A phenylalanine on a helix near the target's C terminus is the most distinctive residue of this site, lying against both helices of a 65-residue minibinder. The target is a bacterial cyclic nucleotide-binding domain-containing protein, and the sequence used may be one domain of it. All structures and effects on binding described here are computed estimates, not measurements.

Target sequence: MVVEKIFDDFLTVREGLTEKEREFILHKLIDISVRKGELIIKEGDVGNSMYFIIDGKVKIFKKHLGKELELAVLEDGDFFGEMALLDEFPRSASVVALTDCRLHELSKGDFKELIEEYPHLGVKIVSSIANELSKRIRLANRRIEDLFFLTEGLIENEKFREFCNLMFK

Starting binder: MDDDNRRFVVNVFSFLVADLSEAHEEYLERSKASDSDEDEIDRFQSIFKELMQDMDDQLNRYRKR

The two are predicted to dock like this:
Amino acid sequence: MVVEKIFDDFLTVREGLTEKEREFILHKLIDISVRKGELIIKEGDVGNSMYFIIDGKVKIFKKHLGKELELAVLEDGDFFGEMALLDEFPRSASVVALTDCRLHELSKGDFKELIEEYPHLGVKIVSSIANELSKRIRLANRRIEDLFFLTEGLIENEKFREFCNLMFK
Amino acid sequence: MDDDNRRFVVNVFSFLVADLSEAHEEYLERSKASDSDEDEIDRFQSIFKELMQDMDDQLNRYRKR
Repeated sequence: MVVEKIFDDFLTVREGLTEKEREFILHKLIDISVRKGELIIKEGDVGNSMYFIIDGKVKIFKKHLGKELELAVLEDGDFFGEMALLDEFPRSASVVALTDCRLHELSKGDFKELIEEYPHLGVKIVSSIANELSKRIRLANRRIEDLFFLTEGLIENEKFREFCNLMFK
Repeated sequence: MDDDNRRFVVNVFSFLVADLSEAHEEYLERSKASDSDEDEIDRFQSIFKELMQDMDDQLNRYRKR
């Protein structure tokens, strides 16, 4: 029931699931429990799975030059790690549990099998992922615009240029 | 604009402020060790203080949007 509700929420963009499609995907999902503070994904690792959040909250973050950059907080009904199903690149960010979490895991191998055996289900899943990635790109574009606003005056600021000249001479 | 987006933007900007503050401290330490020109040190400190105020003002304008 909870798993079915989450798939209805995730996969309702265009079409609902048939009973066969639902049964197939439910048998492929692995139920995982993680504790608050547990690292679920480490940036740079080779990853082969995506995760659906059944209950709890996670933080997506990167480390750069010794600083932690929080990219998002995700909760019930969200998913993460999906890029590992789509490309061959290492994990682009780390994920840590902010609360005790219950997750469902879908492996890349099971995802590929799903596309081959149930192409219609595969299209529904890929369409859901694409829609979510589109939303995340729009958010990223807004962040770029806001950071440009905050730093535009700085780049052209004579005080900043003089500070840099003195610092690096 | 949601709270997560604003938190992200403020955090990135705060990292820039912290980096500039560290650079400022490193310059002052090098200047003390090398007997640098006192007028240049005073000018550097003045520029840094004005820069930090301008950045704080810009951040406050962003938060009000």

That phenylalanine, F163, forms a nonpolar patch with target F160, L166 and M167. A second patch surrounds target F149 and L150, and a strand bearing K67, L69 and E70 flanks the binder's first helix. Each variant is made from the current lead, initially the starting binder, and edits always name binder residues.

## Variant 1: V9L+R43E

Predicted affinity following V9L+R43E turns out lower. In the current lead, V9 on helix 1 rests against target R143 and D146, while R43 on helix 2 forms a salt bridge with target E162. The variant cannot be placed reliably, but a glutamate facing E162 would plausibly turn attraction into repulsion.

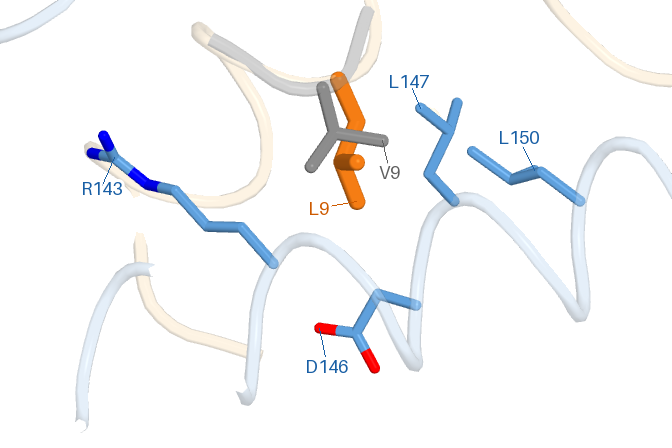
V9L beside target R143, D146, L147 and L150, with the old side chain gray, the new one orange and target residues blue. The close-ups each come from a single predicted structure, whose polar contacts are dashed; the text goes by what most predictions agree on, which may be fewer bonds.

## Variant 2: F13A+R65L

F13A+R65L is likely a setback for predicted binding. Binder F13 ordinarily covers target L150, and the terminal R65 leans on target F149. Alanine may leave L150 exposed, although no dependable structure emerges and either edit could be responsible.

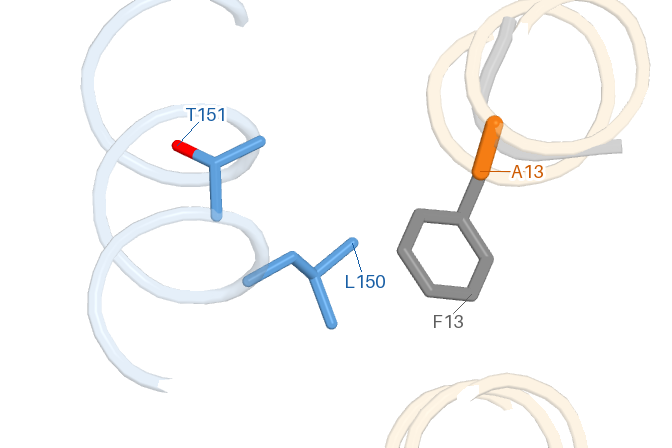
F13A near target L150 and T151.

## Variant 3: N5W+F8M

For N5W+F8M, the computed consequence for complex formation is a loss. Binder N5 hydrogen-bonds to target R143 and D146, and F8 sits among target L69, L71 and R143. The new arrangement is uncertain; tryptophan may crowd a polar site, and methionine lacks the ring's broad face.

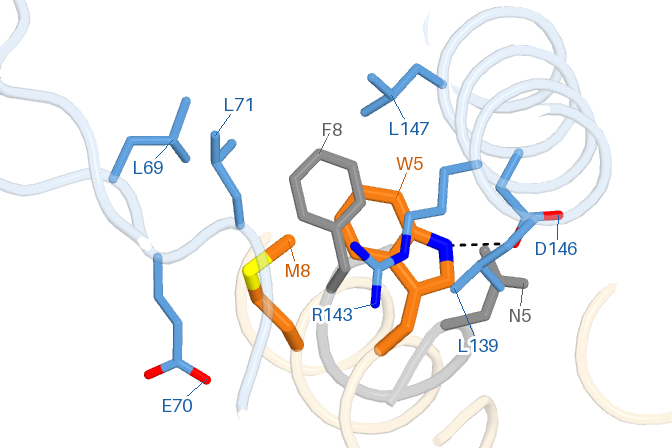
N5W+F8M among target L69, L71, R143 and D146.

## Variant 4: E50P+L51I

E50P+L51I seems to hurt modelled binding. On helix 2, E50 lies against target K159, and L51 against target F160 and F163. The variant has no convincing placement. Proline removes a backbone hydrogen bond and may distort the helix, while β-branched isoleucine may fit the rings less well.

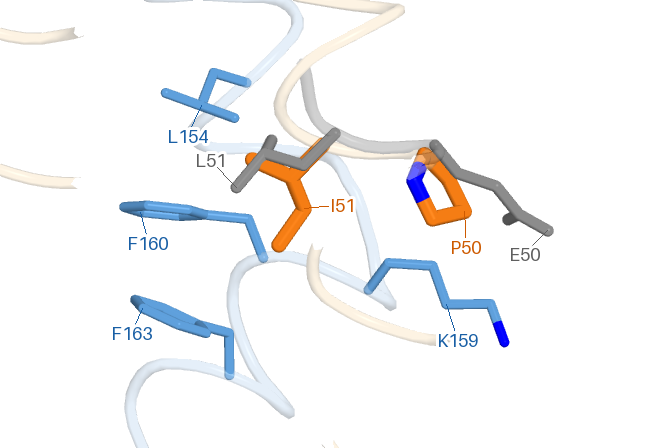
E50P+L51I beside target L154, K159, F160 and F163.

## Variant 5: R43Y+Q58L

Predicted affinity following R43Y+Q58L turns out far higher. Y43 replaces the salt bridge to target E162 with a hydrogen bond and also reaches target L166. L58 gives up a hydrogen bond to the target F149 backbone, keeps contact with F149 and L150, and adds G153. Elsewhere, binder F13 and L16 now meet target L154.

Broader nonpolar coverage at both ends of the helix 2 interface probably explains the gain, though neither edit is tested alone. This variant becomes the current lead.

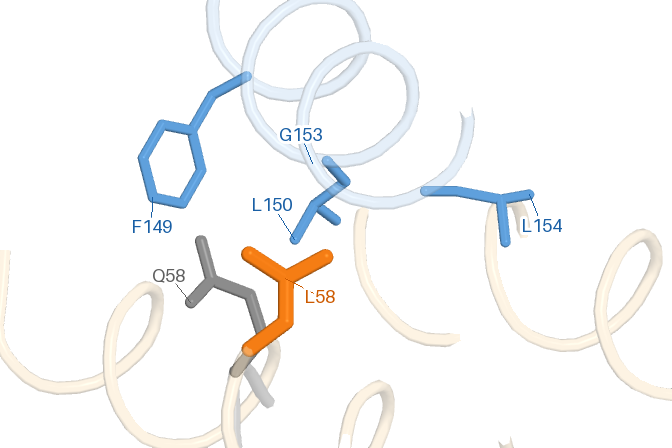
Q58L with target F149, L150, G153 and L154.

## Variant 6: V9I+A23L+I47V

V9I+A23L+I47V is likely a wash for predicted binding. On the target, I9 trades R143 for L150, L23 adds F168, and V47 trades K159 for L166. These conservative edits appear to redistribute the packing without improving it, and they are not retained.

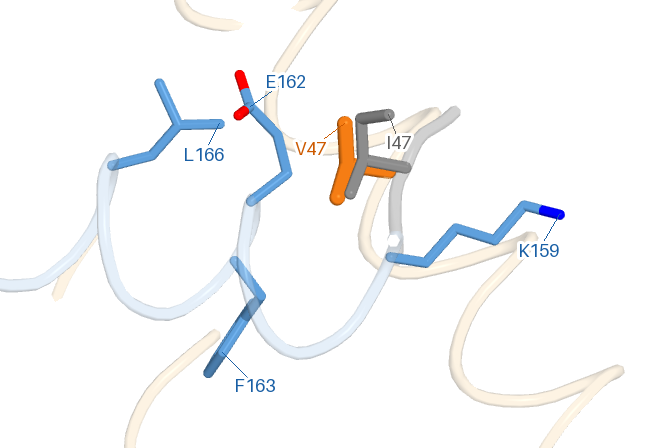
I47V with target K159, E162, F163 and L166.

## Variant 7: A23M+D54N

A23M+D54N makes essentially no difference to computed complex formation. M23 extends to target F168. N54 keeps the hydrogen bond to target N157 but loses the salt bridge to target K159, which binder E50 takes up, perhaps in compensation. The current lead stands.

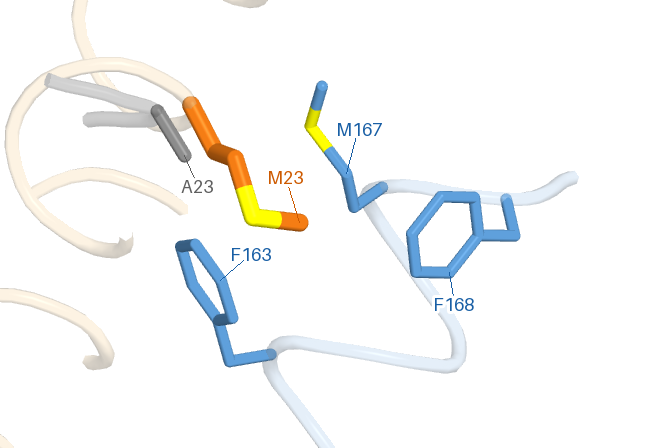
A23M beside target F163, M167 and F168.

## Variant 8: F44M+L59A

F44M+L59A seems not to matter for modelled binding. M44 touches target F163, L166 and M167 as phenylalanine does, suggesting that a flexible nonpolar chain suffices here. A59 loses contact with target L150, and the salt bridge from binder R7 to target E70 lapses, at no evident net cost. Neither edit is kept.

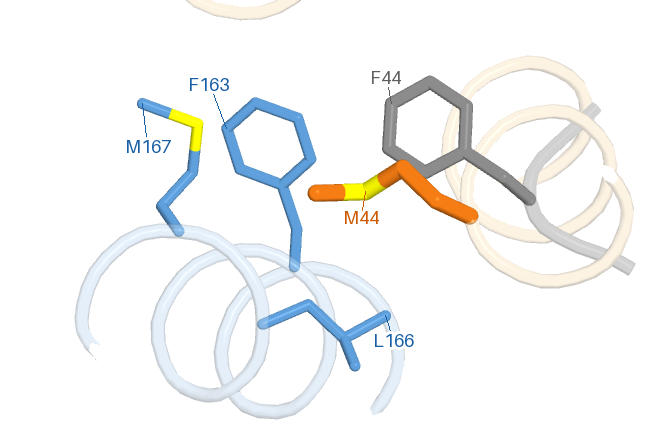
F44M with target F163, L166 and M167.

## Variant 9: L16D+L51E

Predicted affinity following L16D+L51E turns out far lower. In the current lead, L16 meets target L154, and L51 meets target K159, F160 and F163. No reliable complex is obtained. Burying carboxylates against such nonpolar side chains would strip away their water, a cost that nearby K159 presumably cannot repay.

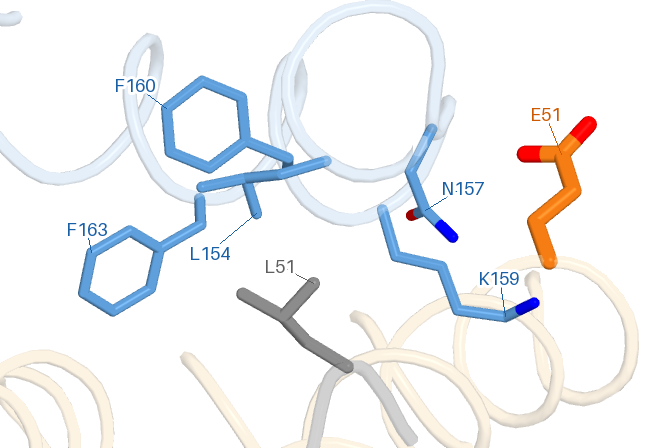
L51E, laid onto the earlier design's pose, with target L154, K159, F160 and F163.

## Variant 10: D19E+A23L+I47V

D19E+A23L+I47V is likely neutral for predicted binding. The longer E19 preserves the salt bridge to target K67, L23 again reaches target F168, and V47 keeps the partners of isoleucine. Losses elsewhere, including binder H24 against target F163, may offset the added contact. The current lead is unchanged.

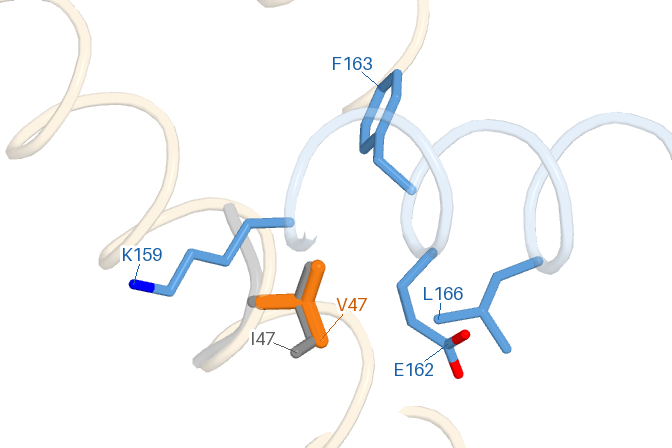
I47V beside target K159, E162, F163 and L166.

## Variant 11: M1Q+Y27G+I47Q

For M1Q+Y27G+I47Q, the computed consequence is a loss in complex formation. Position 1 only grazes the target with either side chain. G27 nearly lets go of target M167, while Q47 loses target E162 and F163 and merely brushes K159. Thinner packing is the probable cause, and glycine may also loosen helix 1.

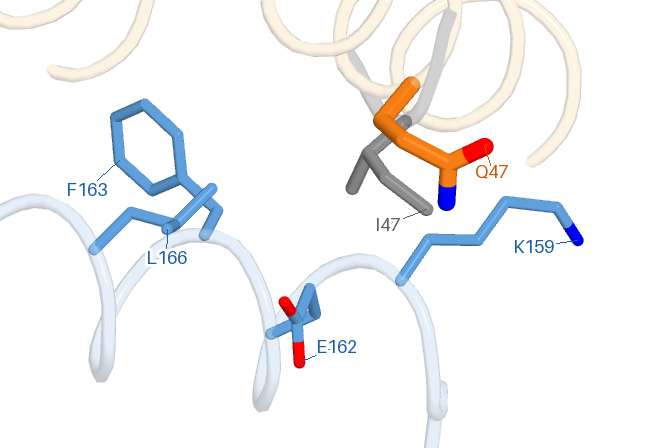
I47Q near target K159, E162, F163 and L166.

## Variant 12: R30K+F48Y

R30K+F48Y seems to have little bearing on modelled binding. K30 drops the hydrogen bond to the target M167 backbone, while Y48 keeps a ring against target F163. That hydrogen bond appears dispensable and the added hydroxyl tolerated, but the edits are not carried forward.

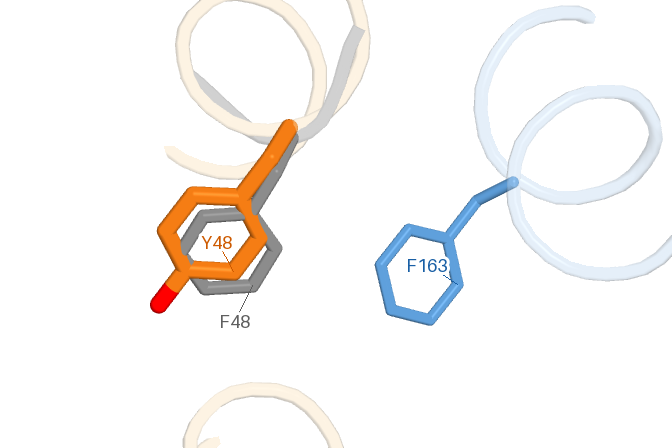
F48Y beside target F163.

## Variant 13: N11Q+A23L+S34A

Predicted affinity following N11Q+A23L+S34A turns out higher. Whereas N11 has no stable partner, the longer Q11 lies against target L69 and E70 and hydrogen-bonds to the E70 backbone. L23 adds target F168, and position 34 makes no lasting contact before or after.

Because A23L also appears in neutral variants, the new link to the strand is the most plausible explanation, although it is not isolated. All three edits enter the current lead.

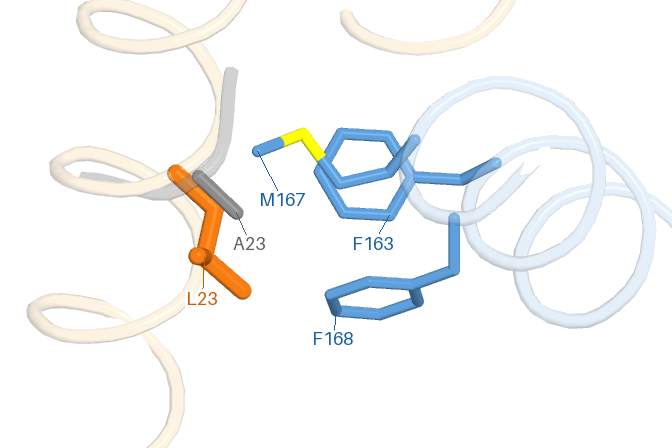
A23L with target F163, M167 and F168.

## Variant 14: D4S+Y27H

D4S+Y27H is likely a wash in terms of predicted affinity. S4, like aspartate, only skims target R143, and H27 stays against target M167. Neighbouring contacts reshuffle, with binder H24 replacing L23 on target F163. The variant is set aside.

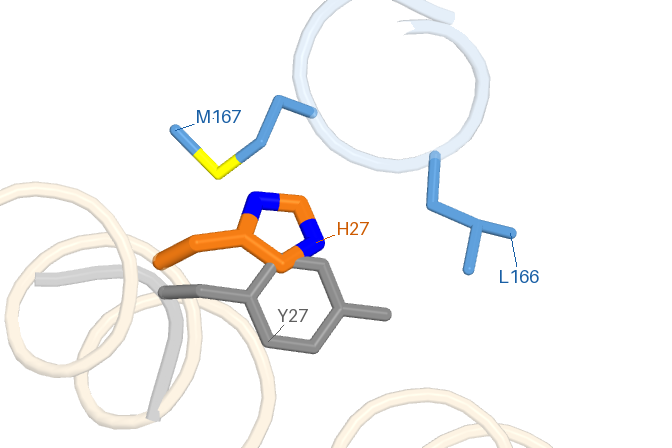
Y27H near target L166 and M167.

## Variant 15: R30F+I47D+Y62I

R30F+I47D+Y62I brings a large loss in computed complex formation. The edits remove side chains that hydrogen-bond to the target M167 backbone (R30) and to target D146 (Y62), along with the ring covering target F149 and L150. D47 would also put a negative charge beside target E162 and F163. Without a trustworthy structure, these remain candidate causes.

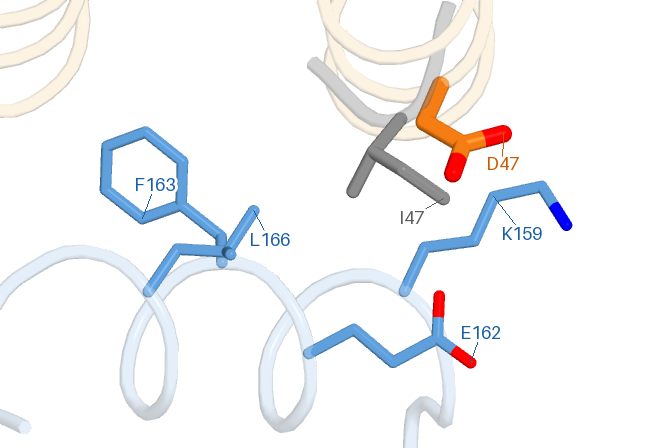
I47D with target K159, E162, F163 and L166.

## Variant 16: F8E+Y62N

F8E+Y62N seems to hurt modelled binding severely. In the current lead, F8 spans the target strand and R143, while Y62 covers target D146, F149 and L150. The variant finds no well-defined position, possibly because smaller polar side chains cannot replace the surface these rings bury.

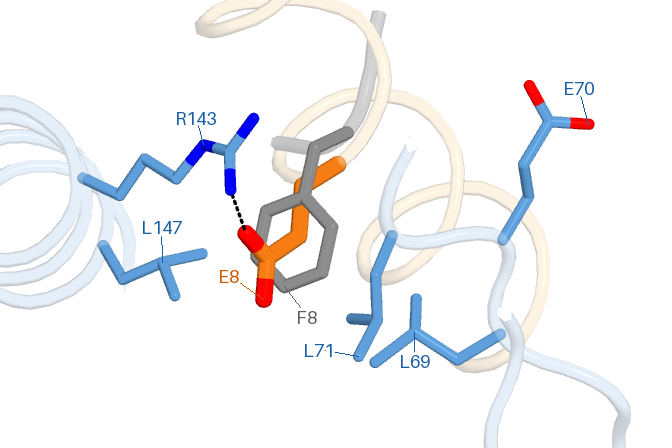
F8E among target L69, E70, L71, R143 and L147.

## Variant 17: L51Q+D54S

Predicted affinity following L51Q+D54S turns out far lower. Binder L51 normally sits against target K159, F160 and F163, and D54 hydrogen-bonds to target N157. The new contacts cannot be assigned. Even an uncharged polar group may be unsuited to the aromatic patch, and serine may be too short to reach N157.

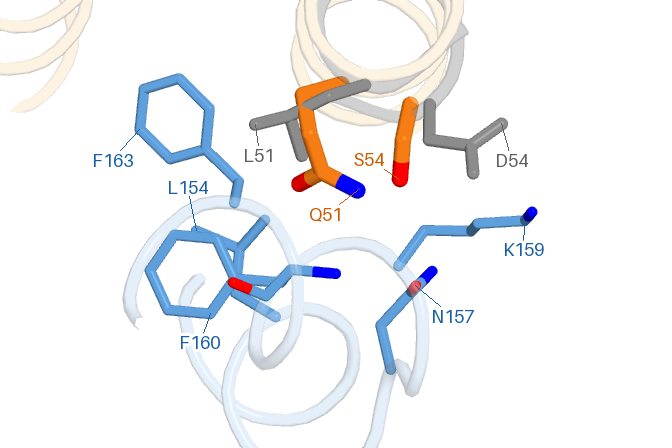
L51Q+D54S beside target N157, K159, F160 and F163.

## Variant 18: D4S+F13H

D4S+F13H is likely an improvement in predicted binding. S4 now hydrogen-bonds to target R143, which D4 only skims. H13 largely withdraws from target L150, while binder V12 gains that contact and binder F8 exchanges target L71 for L147.

Since D4S brings no gain alongside Y27H, the benefit may depend on H13, or on the pair letting helix 1 settle differently. Both edits join the current lead.

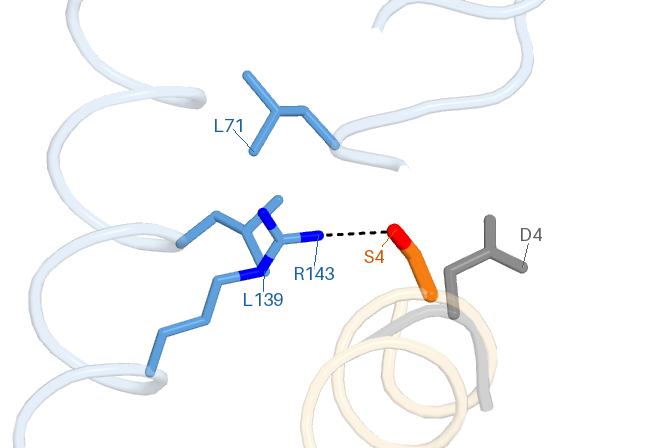
D4S with target L71, L139 and R143.

## Variant 19: Y27H+I47V

Y27H+I47V makes no appreciable difference to computed complex formation. H27 maintains contact with target M167, and V47 shifts from target K159 to L166 while holding E162 and F163. Both positions again seem to accept a somewhat smaller side chain, and the current lead remains.

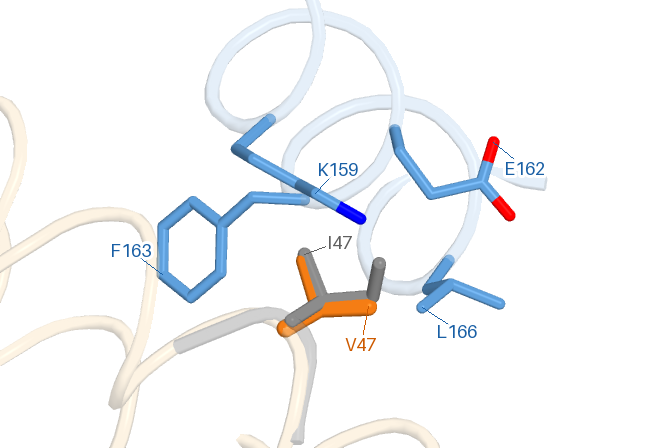
I47V among target K159, E162, F163 and L166.

## The final design and the requirements of the site

The best design is variant 18, which carries D4S+N11Q+F13H+A23L+S34A+R43Y+Q58L. Its interface is modelled with confidence, and it is predicted to bind far better than the starting binder.

Final sequence: MDDSNRRFVVQVHSFLVADLSELHEEYLERSKAADSDEDEIDYFQSIFKELMQDMDDLLNRYRKR

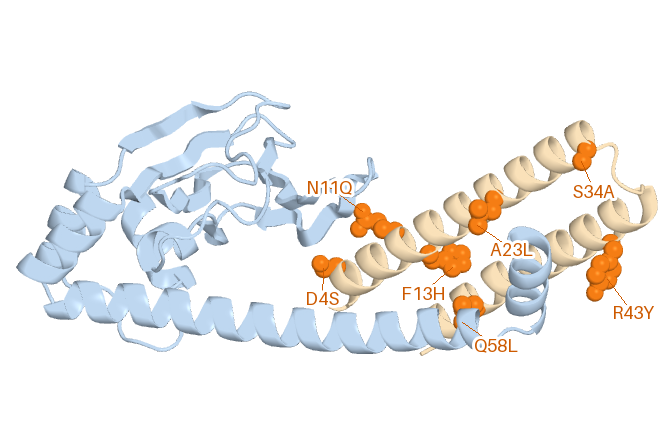
The whole final complex, with the target pale blue, the binder pale orange and side chains that differ from the start as orange spheres.

The predictions favor a nonpolar binder face across both target patches. Around target F160 and F163, they favor leucine at binder position 51, isoleucine or valine at 47, and large hydrophobic residues at 44 and 48. Around target F149, L150 and L154, the preferred set is binder L16, L58 and Y62, with F8 beside the target strand. Toward the margins, they favor side chains that both pack and hydrogen-bond, as Y43 does with target E162 and Q11 with target E70, together with the pairing of S4 and H13. Binder positions 19, 23 and 27 appear tolerant of moderate changes.

The predictions disfavor charged or polar replacements at binder positions 8, 16, 47 and 51, loss of the ring at 62, an acid facing target E162, and proline or glycine within the helices. Every variant combines edits, so these preferences are inferences, best supported at positions 47 and 51, where different combinations agree.